User: The target is a cation transporter from Pseudomonas, possibly just one domain of it. Where does this 82-residue minibinder sit on it?

Target: MNIQDLTKHVKDQAVRELDLISMEGGSYVLHAKLDGKSVPVEDSSGKTLHVASVEEARKVLSSVSDVKLFMTQAVAHDEMVGLDDVRAQSSRHEIPLRSSL

Starting binder: SLAQLREFLQELELFLHDFALFLKMYGQRFERMEQREREQGGRFSGEQRRRFEEDFRRLVREFQHRFRNLQDQFRRIMRILQ

The two are predicted to dock like this:
Amino acid sequence: MNIQDLTKHVKDQAVRELDLISMEGGSYVLHAKLDGKSVPVEDSSGKTLHVASVEEARKVLSSVSDVKLFMTQAVAHDEMVGLDDVRAQSSRHEIPLRSSL
Amino acid sequence: SLAQLREFLQELELFLHDFALFLKMYGQRFERMEQREREQGGRFSGEQRRRFEEDFRRLVREFQHRFRNLQDQFRRIMRILQ
Repeated sequence: MNIQDLTKHVKDQAVRELDLISMEGGSYVLHAKLDGKSVPVEDSSGKTLHVASVEEARKVLSSVSDVKLFMTQAVAHDEMVGLDDVRAQSSRHEIPLRSSL
Repeated sequence: SLAQLREFLQELELFLHDFALFLKMYGQRFERMEQREREQGGRFSGEQRRRFEEDFRRLVREFQHRFRNLQDQFRRIMRILQ
């Protein structure tokens, strides 16, 4: 879905959670939770939207409100060896979409 | 102006939240690497350590950039308050 679709789904309360996923190589992607499925947010060309920072993600989401934002790290497959330790490294953390001030 | 001061405080609040979280995440990741090293008799994966160090350096550079932007914003506010 693109940002316009995301804004509509959030207004309709169909999307209530967003995941900002830290990728290897230093970029982030956004996923929306829709009907229990994780759906990527796309740019205008239909490719997965990549942002360079958490700040840029918040700017891209400037039209979106009333949604929870979570930070997650993508876990590489070879880091899954010794799963208990690696799974703890991939936990979700809620971050503010906007300042509380 | 008061609006500029509010924007600075908002950005500073978000910076502090993000920085604290990332330090916690990387601290926990570092502790797990040390635990694995102890359990395996010091045979720790060099590749896993290299990935941690690379990720951490990128994070530090990102936060250094954000901090410099906050300093510039604060300096502009201080000029206005003179």

Expert: The site spans the target's strand and loop around S22 to Y28, a helix bearing E55 and R58, a strand from M71 to Q73, and the tail from H93 to L101. The binder faces it with two helices. All structures and outcomes here are inferred from a prediction model, not measured.

User: What does the binder replacement R32Q do? R32, in helix 1, only grazes target D85.

Expert: It is predicted to be neutral, so the starting design remains the running best. Q32 has no lasting contact. Salt bridges to target D78 and E79 also disappear, suggesting that they contribute little.

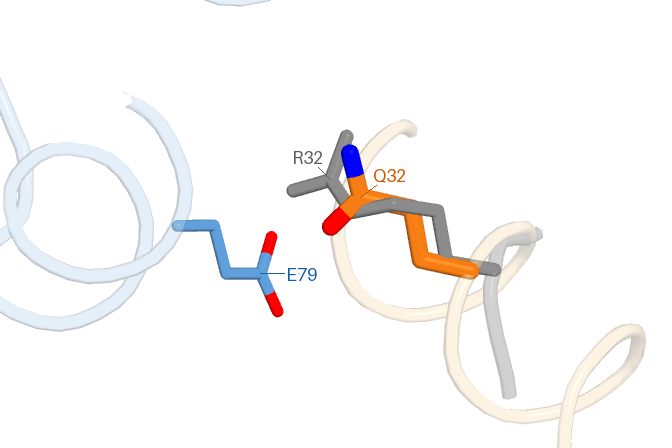
R32Q near target E79, with the old side chain gray, the new one orange and target residues blue. Each close-up shows one of several predicted models, with close polar atoms joined by dashes; the text goes by what most predictions agree on, which may be fewer bonds.

User: And E13V? In helix 1, E13 hydrogen-bonds to target S99 and S100 and lies against L101.

Expert: This mutant is predicted to be strongly deleterious, with no reliable placement on the target. Valine's side chain cannot accept hydrogen bonds, which probably releases the serines.

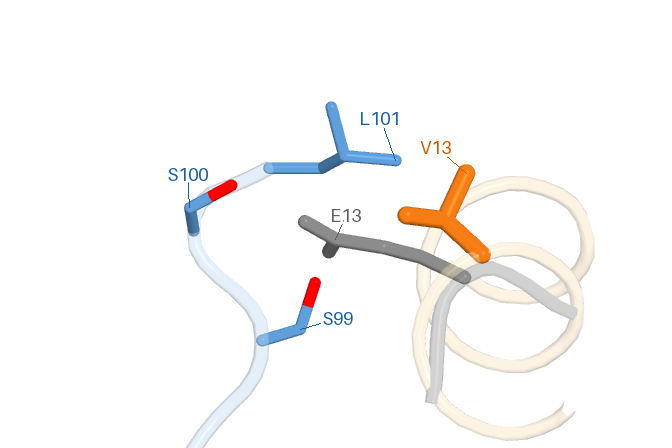
E13V with target S99, S100 and L101.

User: What about R6W, D18T and R51Q together? R6 hydrogen-bonds to the backbone of target L101, D18 pairs with target R58, and R51 with target D78 and E79.

Expert: The combination is predicted to be highly deleterious, and its docking is uncertain. Three charged contacts are altered at once, so none can be singled out.

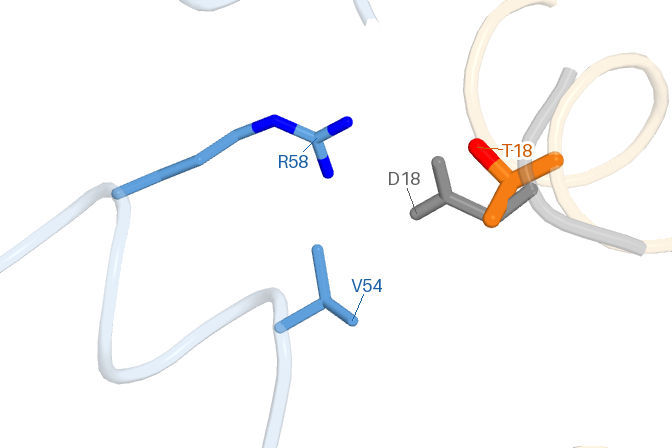
D18T with target V54 and R58.

User: How about L21H, R51L and R66F? L21 rests on target H93, R51 has those acidic partners, and R66 forms a salt bridge with target E55.

Expert: Together they are predicted to be strongly deleterious, leaving no dependable pose. A polar ring may fit poorly in leucine's place, but the two lost charges confound that reading.

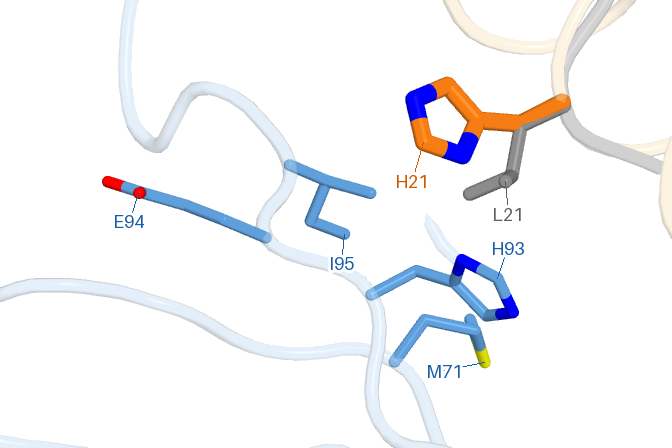
L21H with target M71, H93, E94 and I95.

User: What happens with E62H? In helix 2, E62 hydrogen-bonds to target Y28 and touches S53.

Expert: It is predicted to be beneficial and becomes the running best. H62 hydrogen-bonds to target E55, while binder F22 gains contact with target V54. Removing a negative charge near E55 plausibly helps, and histidine can donate a hydrogen bond to that carboxylate.

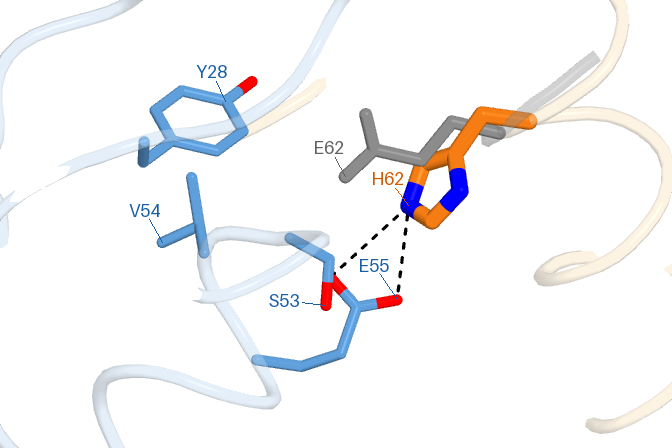
E62H with target Y28, S53, V54 and E55.

User: Next, L59K, R66E and I77V? Of these helix 2 residues, only R66 has steady contacts, pairing with target E55 while lying near the like-charged target R58.

Expert: This trio is predicted to be beneficial, and all three join H62 in the running best. K59 hydrogen-bonds to target S22 and the M23 backbone and lies across G26 and Y28. V77 stays off the interface, and E66 puts a like charge beside target E55. Lysine's reach and polar tip may explain the gain, though no mutant isolates it.

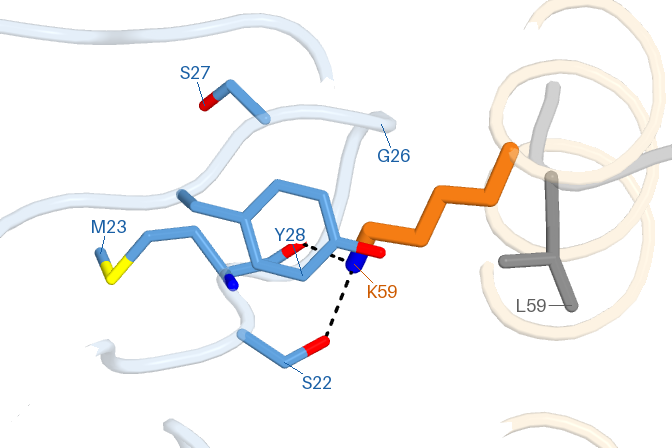
L59K with target S22, M23, G26, S27 and Y28.

User: And M33L, where the methionine in helix 1 has no regular target partner?

Expert: The swap is predicted to be neutral and is not kept. Leucine has no partner either, so the interface presumably sees little difference.

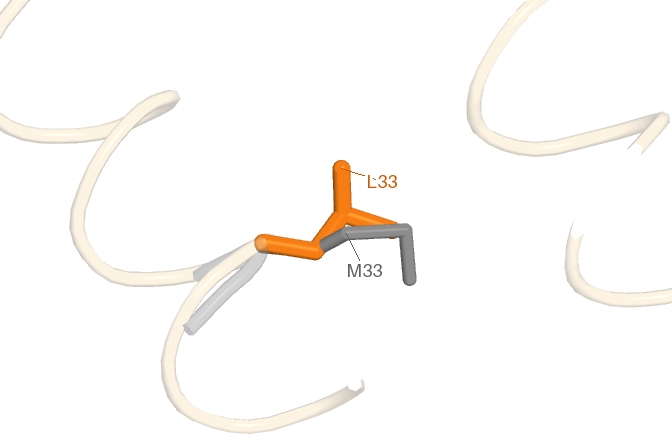
Close-up of binder M33L.

User: What of E13L, M25N and D55H? E13 holds the tail serines, M25 nestles against target M71, T72, Q73 and H93, and D55 hydrogen-bonds to the backbone of target G25 and G26.

Expert: These are predicted to be severely deleterious, with no trustworthy pose. Losing E13's carboxylate might suffice, although M25's nonpolar bulk and D55's carboxylate go too.

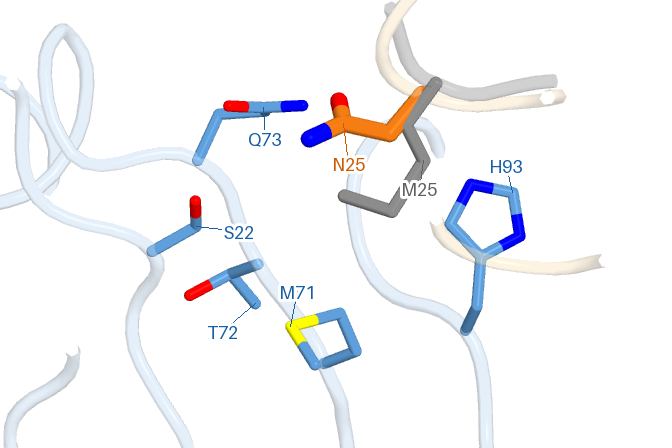
M25N with target S22, M71, T72, Q73 and H93.

User: How does L21M fare alone? L21 now sits against target M71 and H93.

Expert: Though chemically mild, it is predicted to be strongly deleterious, and the binder finds no convincing position. This patch may need leucine's compact, branched shape rather than just any hydrophobic side chain.

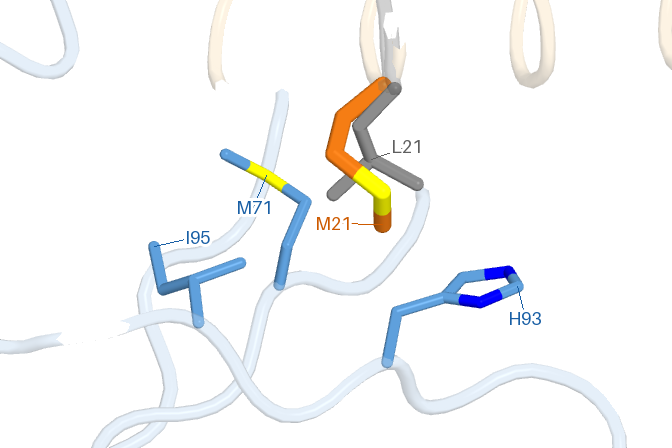
L21M with target M71, H93 and I95.

User: And K24Y? K24, in helix 1, just brushes target H93.

Expert: Tyrosine here is predicted to be highly deleterious, leaving the placement unresolved. So faint a contact does not explain that; the ring might crowd its neighbors, or the lost charge might matter.

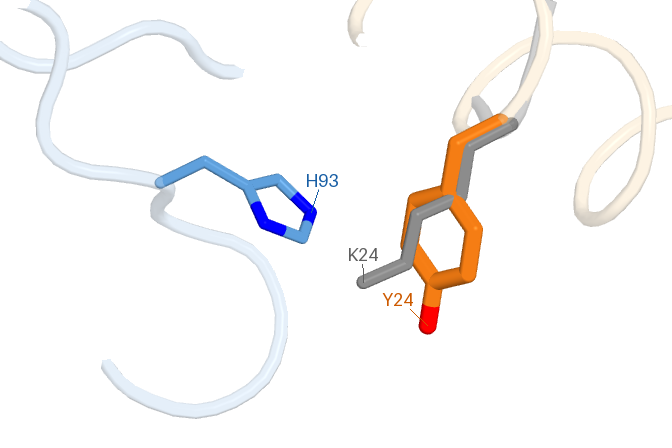
K24Y with target H93.

User: What about R61Q? R61, in helix 2, makes no consistent target contact.

Expert: This replacement is predicted to be neutral, and the running best stands. Q61 is likewise unengaged, and binder R29 loses touch with target Q73 at no evident cost.

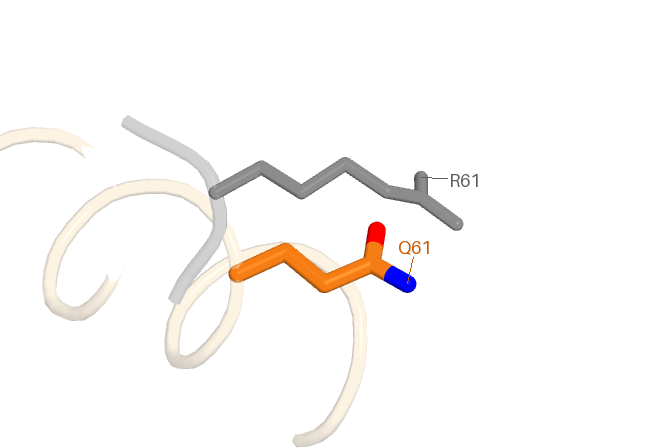
Close-up of binder R61Q.

User: What if E13A shortens the side chain that hydrogen-bonds to target S99 and S100?

Expert: That is predicted to be strongly deleterious, with no credible pose. Since small alanine fares like valine, missing hydrogen bonds are a likelier cause than crowding.

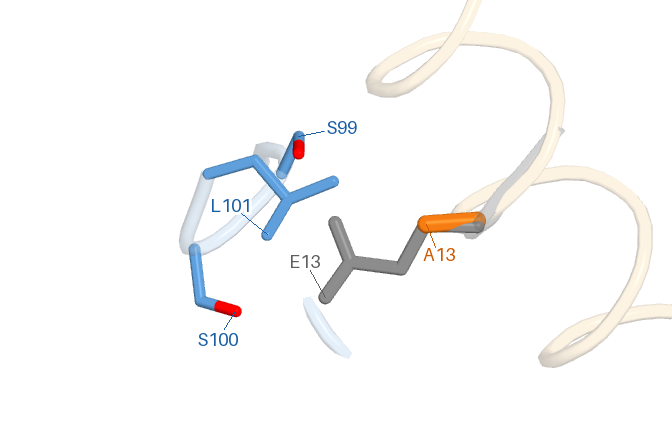
E13A with target S99, S100 and L101.

User: And H65R, at a helix 2 position with no steady target partner?

Expert: Arginine is predicted to be neutral and is not carried forward. It finds no partner either, and a new contact between binder H62 and target S53 brings no clear gain.

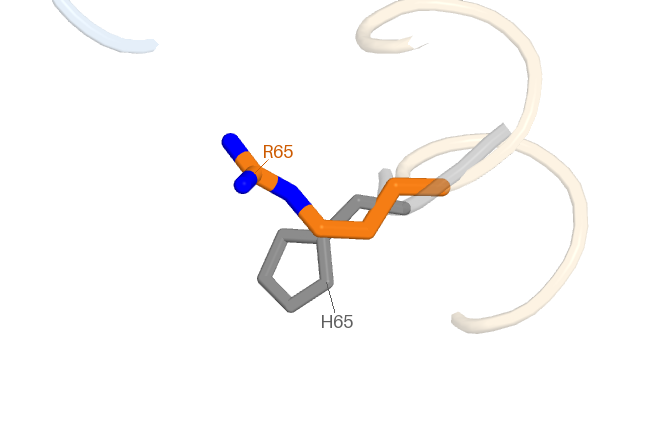
Close-up of binder H65R.

User: How about D18A, Q28E and E66S? D18 touches target V54 and pairs with target R58, Q28 has no regular contact, and E66 lies against target E55.

Expert: The mutant is predicted to be highly deleterious. The binder shifts and its L14 leaves target P96. A18 only skims target V54 and M71, E28 grazes target S91, and S66 loses contact. The missing salt bridge is a plausible cause, though not an isolated one.

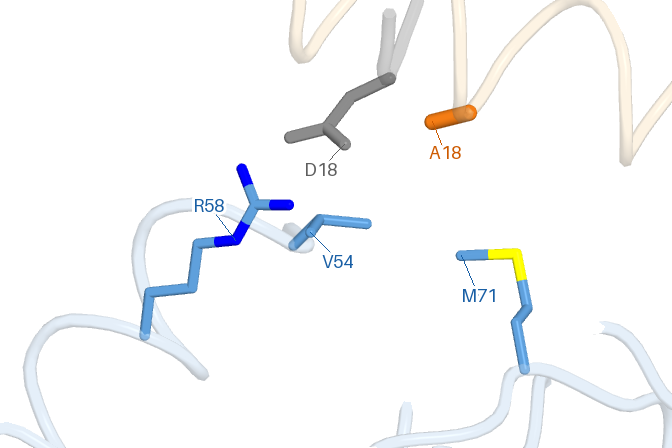
D18A with target V54, R58 and M71.

User: What about D18E, R51K and D55S? D18 pairs with target R58, R51 now pairs with target E24, and D55 grips the backbone of target G25 and G26.

Expert: This set is predicted to be strongly deleterious, with no settled pose. Two replacements preserve charge, so either exact geometry matters or serine is too short to stand in for D55.

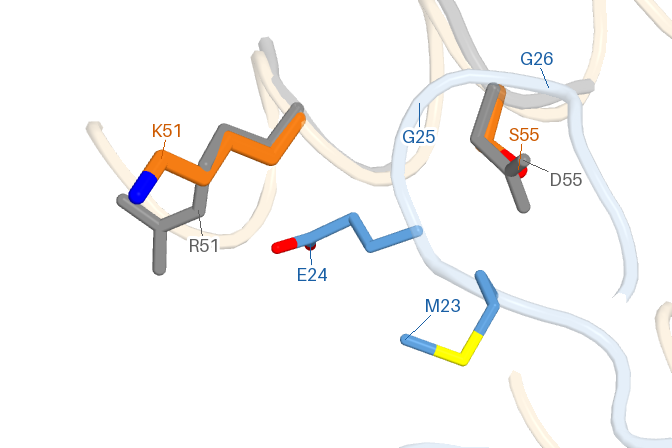
D55S and R51K with target M23, E24, G25 and G26.

User: And E13T, K24L and D55T? The old residues meet the target's tail serines, H93 (faintly) and glycine loop, respectively.

Expert: They are predicted to be severely deleterious, and no reliable complex emerges. Threonine can hydrogen-bond but lacks glutamate's reach and either acid's charge, which may matter at both sites.

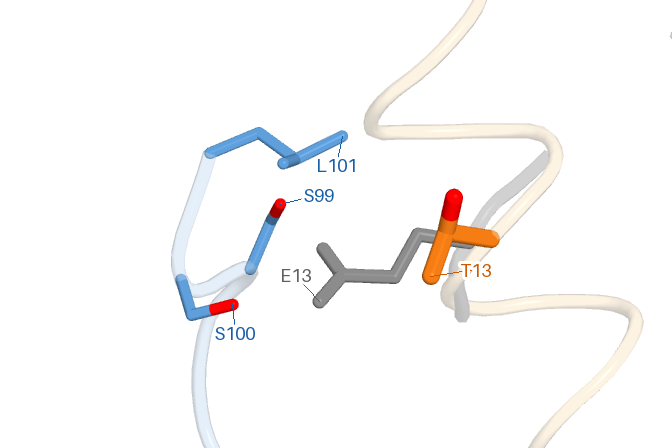
E13T with target S99, S100 and L101.

User: What do Q10N, D18S and D55E do? Q10 touches target S99 and hydrogen-bonds to the L101 backbone, D18 pairs with target R58, and D55 holds the glycine loop.

Expert: The three are predicted to be strongly deleterious, with the docking again in doubt. Shortening Q10 or lengthening D55 could misalign backbone hydrogen bonds, while serine cannot form D18's salt bridge.

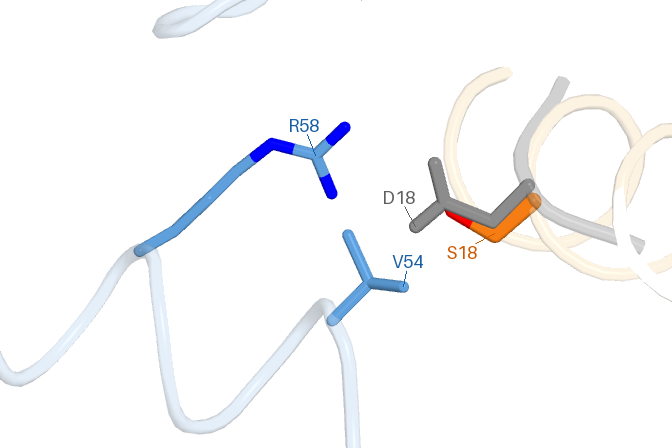
D18S with target V54 and R58.

User: And K59L, H62E and E66Q? K59 hydrogen-bonds to target S22 and M23, H62 now rests on target A52, and E66 on target E55.

Expert: This mutant is predicted to be highly deleterious. L59 retains only target G26, E62 hardly reaches target A52 and S53, and Q66 still touches target E55. Binder Y26 and D55 lose hydrogen bonds to target S22 and G26, respectively. Undoing two earlier replacements is the likely cause, though their shares are unknown.

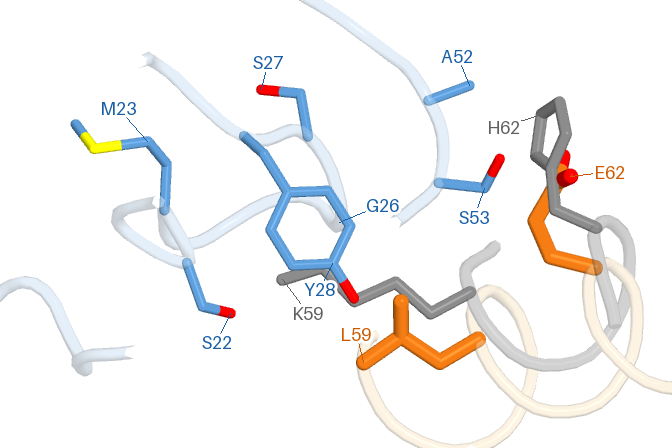
K59L and H62E with target S22, M23, G26, S27, Y28, A52 and S53.

User: Which design is best overall?

Expert: The one carrying L59K, E62H, R66E and I77V. It is predicted to be far better than the start, with a confidently modelled interface.

Final binder: SLAQLREFLQELELFLHDFALFLKMYGQRFERMEQREREQGGRFSGEQRRRFEEDFRRKVRHFQHEFRNLQDQFRRVMRILQ

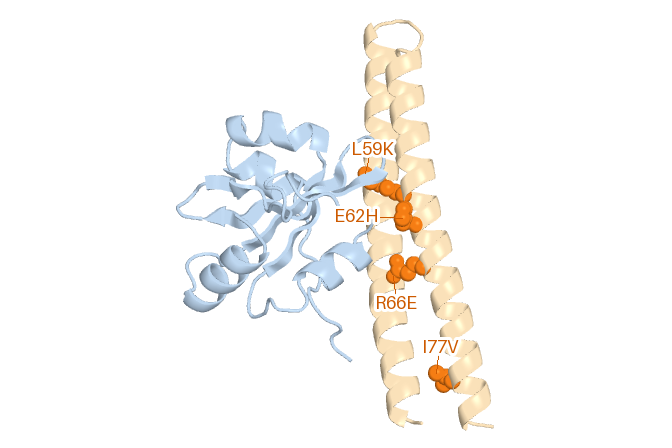
The final complex, with the target pale blue, the binder pale orange and changed side chains as orange spheres.

User: So what does this target want from a binder?

Expert: On helix 1, the predictions favor glutamate at 13 for the target's tail serines and leucine at 21 against target M71 and H93, both supported by single replacements. Around them, R6 and Q10 hold the target's L101 backbone, L14 and H17 cover target P96, and M25 lies along target M71 to Q73. Aspartate at 18 suits target R58, although it only changes alongside other residues.

On helix 2, they favor histidine over glutamate at 62. With evidence only from combined replacements, they also favor lysine at 59 for target S22 and M23, aspartate at 55 for the glycine loop backbone, and arginine at 51 opposite target E24.

The predictions argue against nonpolar residues at 13, methionine at 21 and tyrosine at 24, and against assuming that similar side chains are interchangeable at the interface. Binder positions 32, 33, 61 and 65 tolerate the replacements tried but gain nothing from them.